# Reshaping a minibinder against the flagellar chaperone FliS

The target was FliS from Gammaproteobacteria, the secretion chaperone that holds flagellin before export. The site was a largely helical surface, with exposed hydrophobic side chains, several glycines and a polar rim.

Target sequence: MGLTGANAYTKMSAATGVENADPHRLIQMLIDGAIEKINRAKFFMNNKKLAEKGQHISWAISIIGGLRGSLNMEQGGDLAHNLDALYDYCCTALVAANLENSEEKLNDVLGVMQQVKEGWDGIREQALQEMQS

Starting binder, 70 residues: MSKLTKKQKKLIKRTEKEADKVIKKAKKVGGEEAEKIVKKKSKRPIQFLDFYLNGGIDKEALDDAVDALN

Here is the predicted structure of the unmutated complex.
């Protein structure tokens, strides 16, 4: 279970290590983080806490920007381009959701991010096998 | 020349075989409509695995992004 936190495994890894910073796990954390911030923004929007809503939307946009920036567009093929377009849509929709106080647009982004999450999480075991090679 | 190792190619092939079995079962039970749905869903993990194994994630950019967010 991945509940141990990144710091639990950072022994000796500074010189060699990728185990506690494996790219698959980092992407999982970013996807989950974006979803969390969007859900929190929904909560604050529904409770009329507009400053907090905006902060969490901005945070989600930054996380998704990190996901976009992590794509290797030259080697990632069609999926890299598709993910880039999806992340661009998500950021655009989040900006609009913030301006319009639109829960519907937040839910649209959550739906997209949940699909990305399912695809990414689905290869965790294979990613672990690659790391152990 | 493929960047994938023999181990990585075998992993993708095994994943494809498992997907094919699920797709065939779906067709047998629910016809071509069920086959279409399951085929689309079964392709997604293969697409992500291929992307990941071919270096679709820029590790350095990812590390920088994580650092900037913390």
């Amino acid at each position: 279970m991945g509940l141990t936190g990144a710091n639990a495994y950072t022994k000796m890894s500074a010189a060699t290590g990728v185990e506690n910073a494996d790219p698959h796990r980092l992407i999982q954390m970013l996807i989950d983080g974006a979803i969390e911030k969007i859900n929190r923004a929904k909560f604050f929007m529904n409770n009329k806490k507009l400053a907090e809503k905006g902060q969490h939307i901005s945070w989600a946009i930054s996380i998704i920007g990190g996901l976009r920036g992590s794509l290797n567009m030259e080697q990632g093929g069609d999926l890299a381009h598709n993910l880039d377009a999806l992340y661009d849509y998500c950021c655009t929709a989040l900006v609009a959701a913030n301006l319009e106080n639109s829960e519907e647009k937040l839910n649209d982004v959550l739906g997209v991010m949940q699909q990305v999450k399912e695809g990414w999480d689905g290869i965790r075991e294979q990613a672990l096998q690659e790391m152990q090679s | 020349m493929s960047k994938l190792t023999k181990k990585q190619k075998k992993l993708i092939k095994r994943t494809e075989k498992e997907a094919d079995k699920v797709i065939k079962k779906a067709k047998k039970v629910g016809g071509e409509e069920a086959e279409k749905i399951v085929k689309k869903k079964s392709k997604r993990p293969i697409q992500f695995l291929d992307f990941y194994l071919n270096g679709g994630i820029d590790k350095e950019a990812l590390d920088d992004a994580v650092d900037a967010l913390n």

All structures and effects on binding here were computed predictions, not measurements.

Initially, the binder's second helix set Phe48, Phe51 and Tyr52 around target Trp120. The following loop paired with the backbone of target Ser70 and Asn72, and the third helix laid Leu62 against target Pro23, Leu26 and Ile27. Every change below was made in the binder, and the parent sequence means the best design at that point.

## 1. Phe48Ile/Phe51Ile/Ile57Tyr

Phe48Ile/Phe51Ile/Ile57Tyr was expected to lower affinity sharply. All three original residues had touched target Trp120, and the candidate could not be placed reliably. Trimming two rings while enlarging a loop residue may have spoiled that fit, though no single change could be blamed.

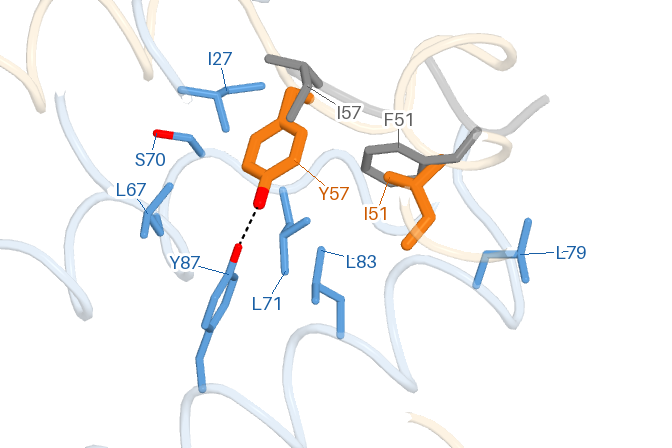
Ile57Tyr and Phe51Ile, with old side chains gray and new ones orange, among target residues in blue, including Ile27, Leu71 and Leu79. The close-ups each come from a single predicted structure, whose polar contacts are dashed; the description keeps to bonds found in a majority of the models.

## 2. Asp50Glu

In the Asp50Glu variant, predicted recognition of FliS about equalled that of the parent sequence. Neither acid made a lasting contact from this second-helix position. Elsewhere, binder Arg44 gained a salt bridge to target Glu118, while binder Gly55 lost its hydrogen bond to target Asn72. The parent sequence stood.

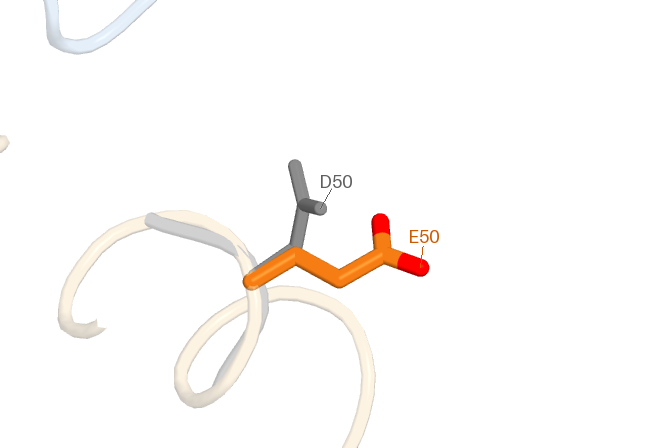
Asp50Glu, with no target residue near enough to draw.

## 3. Asn54His

The binder bearing Asn54His was predicted to stick about as well as the parent sequence. At the end of the second helix, histidine only grazed target Gln75, as asparagine had, and it was not kept.

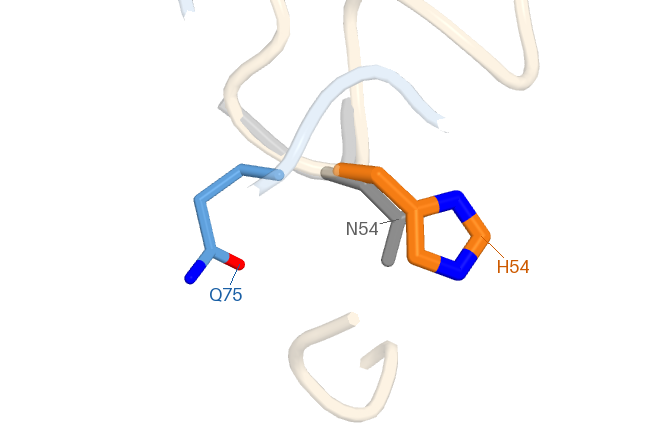
Asn54His beside target Gln75.

## 4. Ala61Leu

Ala61Leu was tried, and modelled binding held steady. Like alanine, leucine merely skimmed target Gly69 and Ser70 from the third helix, so its extra bulk apparently found little to pack against. Alanine stayed.

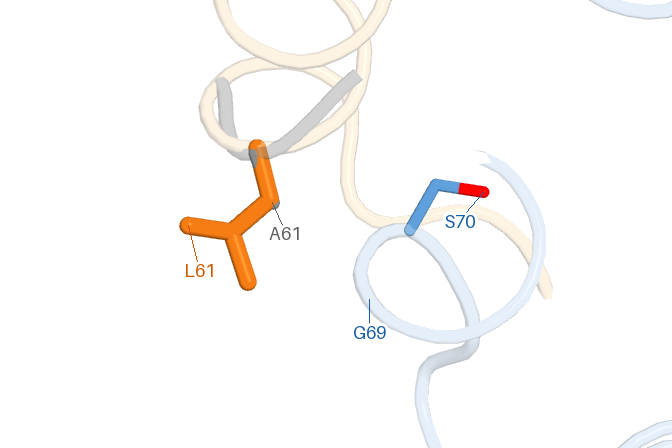
Ala61Leu opposite target Gly69 and Ser70.

## 5. Pro45Arg/Phe51Ile/Asp63Ala

In the model, Pro45Arg/Phe51Ile/Asp63Ala appeared to leave the binder better at binding FliS. Binder Pro45 had scarcely reached target Ile123, whereas arginine hydrogen-bonded to target Gln126 and the Gly122 backbone. Removing proline may also have steadied the second helix.

Binder Ile51 retained target Leu79 but gave up the ring's contacts with Leu71, Gly76, Ala80 and Trp120. Binder position 63 only brushed target Leu26, before and after. The individual contributions could not be separated, and all three changes were carried forward.

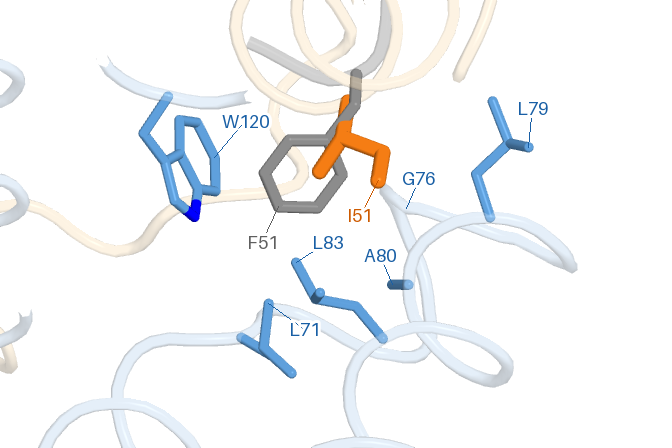
Phe51Ile among target Leu71, Gly76, Leu79, Ala80, Leu83 and Trp120.

## 6. Arg14Met/Ile51Lys/Asn70Asp

With Arg14Met/Ile51Lys/Asn70Asp, predicted binding weakened greatly. No dependable arrangement of the complex emerged. Binder Ile51 had rested on target Leu79, so placing a charge there was a plausible cause. However, binder Arg14 had also supplied a hydrogen bond to target Gln129. The binder's terminal Asn70 had made no stable contact.

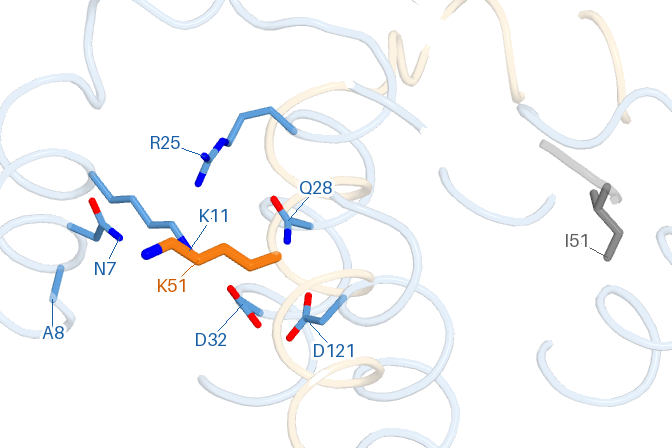
Ile51Lys superposed on the parent's pose, with target residues including Arg25, Gln28 and Asp32.

## 7. Lys41Gly/Ala65Arg/Leu69Pro

Lys41Gly/Ala65Arg/Leu69Pro was expected to reduce affinity severely. Glycine removed a salt bridge to target Glu118, arginine kept alanine's contact with target Gly66 but lost Leu30, and proline gave up leucine's packing against target Ile63. Binder Tyr52 also lost part of its hold. Glycine and proline both tend to destabilize helices, which may have spread the damage.

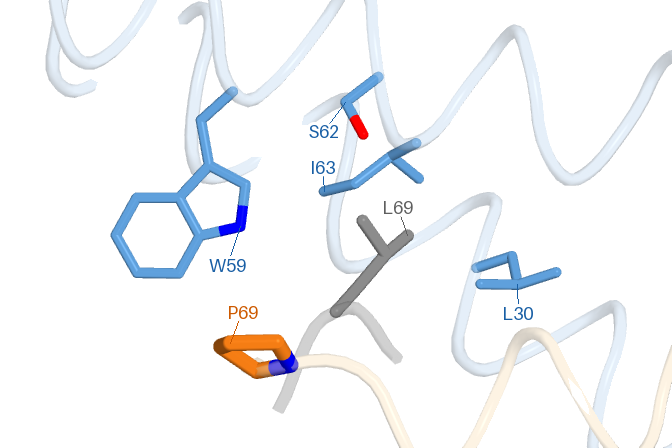
Leu69Pro near target Leu30, Trp59, Ser62 and Ile63.

## 8. Ala61Thr

In the Ala61Thr variant, computed recognition matched that of the parent sequence. Alanine by now lay against target Ser70, and threonine reached Gly69 as well. Together with the leucine result, this suggested a tolerant edge position. The change was set aside.

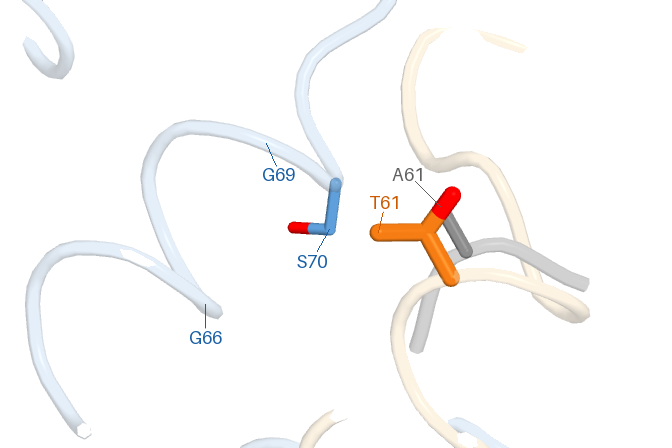
Ala61Thr facing target Gly66, Gly69 and Ser70.

## 9. Asn54Ser

The binder bearing Asn54Ser was predicted to hold FliS better than the parent sequence. Asparagine had hovered near target Gln75 and Gly76, whereas serine hydrogen-bonded to the Gln75 backbone. Its short hydroxyl side chain probably suited a gap that neither asparagine nor histidine had used. Binder Ile51 also gained target Leu83, although binder Arg45 lost its hydrogen bonds. Serine was carried forward.

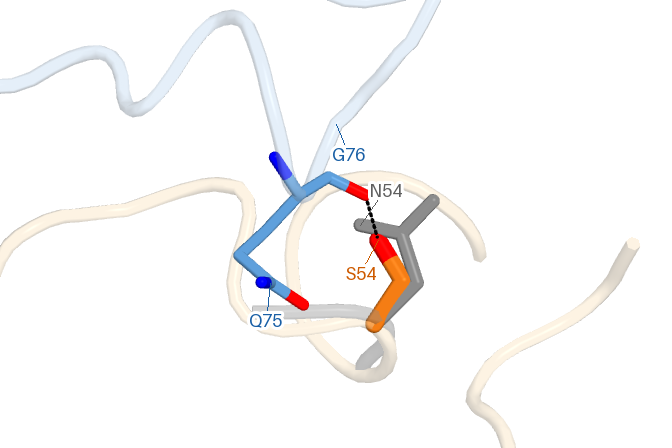
Asn54Ser next to target Gln75 and Gly76.

## 10. Lys59Tyr

When Lys59Tyr was tried, modelled binding stayed level. Tyrosine kept lysine's contact with target Pro23, adding Leu26 and a hydrogen bond to the Ala21 backbone. These extra third-helix contacts brought no evident benefit, and lysine remained.

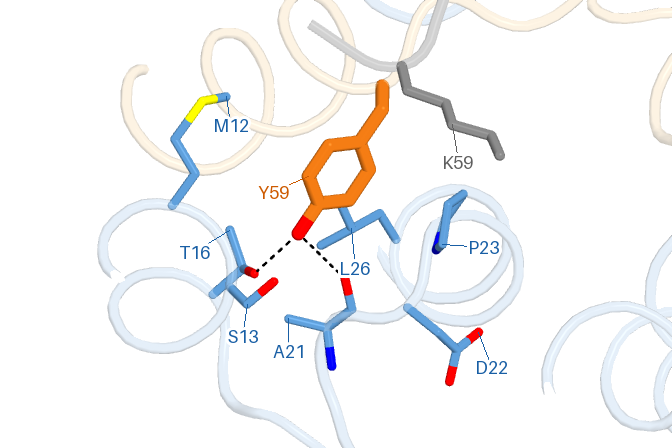
Lys59Tyr with target residues including Ala21, Pro23 and Leu26.

## 11. Tyr52Gln

In the model, Tyr52Gln left the binder far worse at binding. The tyrosine had nestled among target Pro23, His24, Ile27, Trp120, Ile123 and Ala127, hydrogen-bonding to the His24 backbone. With glutamine, no convincing complex formed, presumably because a flexible amide could not replace a ring bridging two target helices.

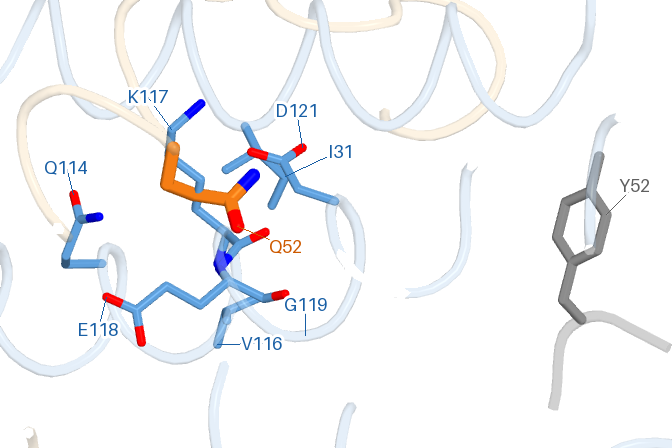
Tyr52Gln overlaid on the parent's pose, with target residues including Ile31, Val116 and Gly119.

## 12. Lys3Tyr/Asp58Glu/Leu62Lys

With Lys3Tyr/Asp58Glu/Leu62Lys, computed binding fell steeply. The binder's placement became uncertain. Its Lys3 had made no persistent contact, and its Asp58 had bonded to target Ser70 through backbone atoms that glutamate shares. Suspicion therefore fell on Leu62Lys, which offered a charge to target Pro23, Leu26 and Ile27, but that change was never isolated.

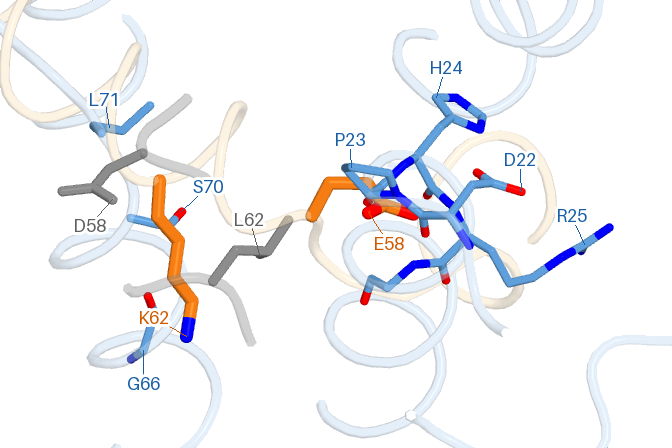
Leu62Lys and Asp58Glu superposed on the parent's pose, with target residues including Pro23, Leu26 and Ser70.

## 13. Leu11Pro/Phe48Val/Lys59Met

Leu11Pro/Phe48Val/Lys59Met was expected to cost a great deal of affinity. Proline nearly lost leucine's contact with target Gln126, and binder Gln8 let go of target Glu130, consistent with a disturbed first helix. Valine kept target Gly119 and Trp120 and added Ile123, but lacked phenylalanine's reach to Leu83 and Val116. Methionine still touched target Pro23. Proline, valine or both could have been responsible.

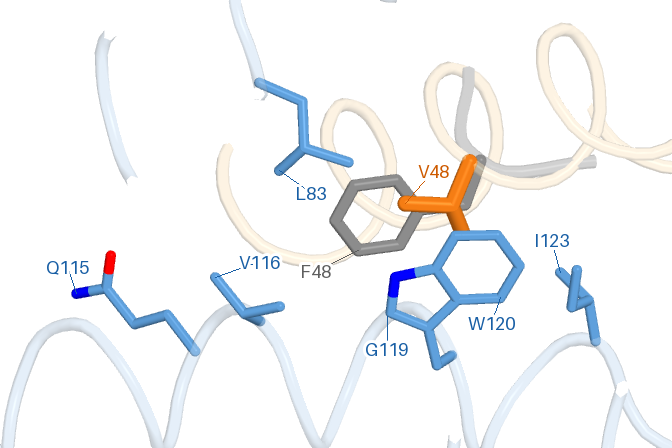
Phe48Val amid target residues including Leu83, Val116, Gly119 and Trp120.

## 14. Tyr52Pro

In the Tyr52Pro variant, predicted recognition was much poorer than in the parent sequence. There was no trustworthy binding geometry. Proline may have distorted the helix, but since glutamine had also fared badly, losing the tyrosine between target Ile27 and Trp120 was the simpler explanation.

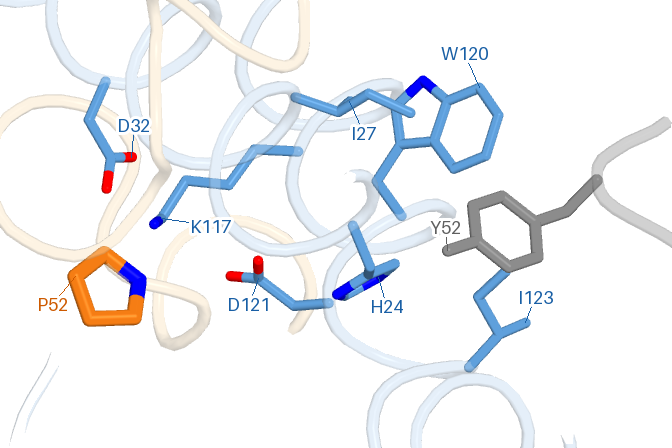
Tyr52Pro overlaid on the parent's pose, with target residues including His24, Ile27 and Trp120.

## 15. Gly56Asn

The binder bearing Gly56Asn was predicted to stick far worse than the parent sequence. The loop glycine had paired backbone to backbone with target Asn72. Asparagine paired with target Ser70 instead and hydrogen-bonded to the Leu71 backbone. Meanwhile, binder Gln8 lost target Glu130, and binder Ile51 lost target Ala80. Accommodating a side chain here seemingly shifted the binder on the site.

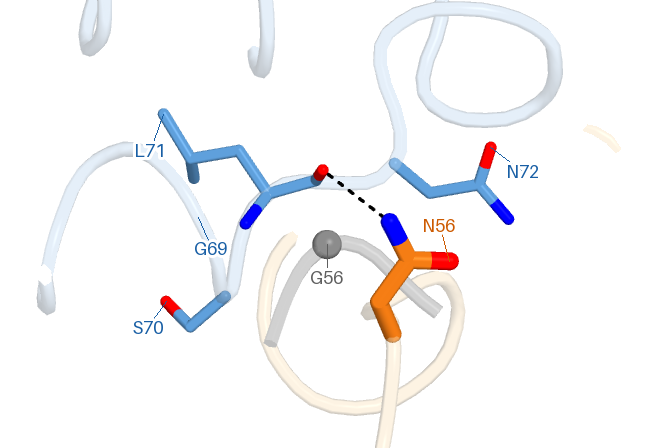
Gly56Asn, with the old binder laid onto the new pose, beside target Gly69, Ser70, Leu71 and Asn72.

## 16. Asp50Glu

Asp50Glu was tried on the current parent sequence, and modelled binding rose. Both acids now lay against target Leu79, so the contacts did not explain the gain. Glutamate generally suits helices better, but its neutral result in candidate 2 suggested that any benefit depended on the intervening changes. It was kept.

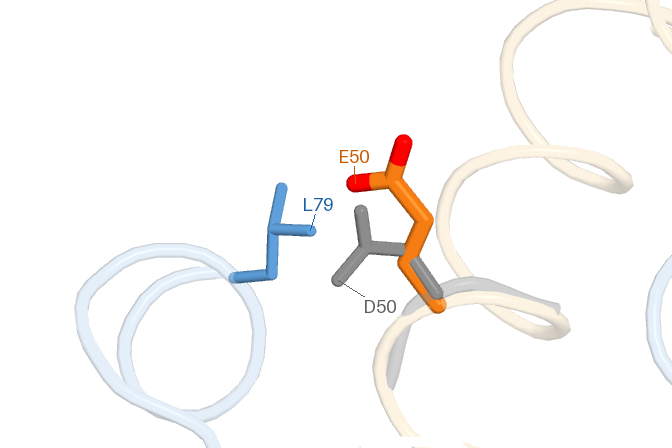
Asp50Glu alongside target Leu79.

## What FliS wants from a binder

Candidate 16 was the best design, carrying Pro45Arg/Asp50Glu/Phe51Ile/Asn54Ser/Asp63Ala. It was predicted to bind far better than the start, with a confidently modelled interface.

Final sequence: MSKLTKKQKKLIKRTEKEADKVIKKAKKVGGEEAEKIVKKKSKRRIQFLEIYLSGGIDKEALADAVDALN

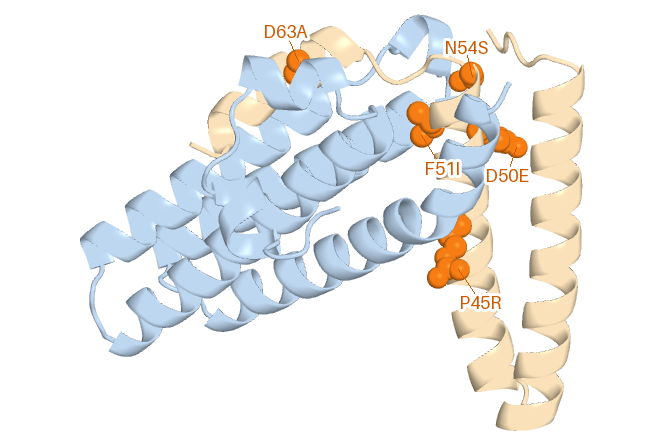
The final complex, with FliS pale blue, the binder pale orange and side chains differing from the start as orange spheres.

The predictions favored a hydrophobic core around target Trp120. Binder Tyr52 was the best-supported anchor, since both single replacements fared badly. Combined changes pointed less firmly to a large aromatic at binder position 48 and nonpolar side chains at 51, 57 and 62, while Ala65 and Leu69 extended the packing along the third helix.

Around that core, the predictions favored glycine at binder position 56 for backbone pairing, a small hydroxyl at 54 and, in the later background, glutamate at 50. Arg45 and Ala63 were supported only as part of a group, and positions 59 and 61 tolerated the single changes tried.

The predictions argued against a side chain such as asparagine at 56. They also disfavored candidates that put lysine in the hydrophobic core or introduced proline into a helix, and additional rim contacts alone did not assure a gain.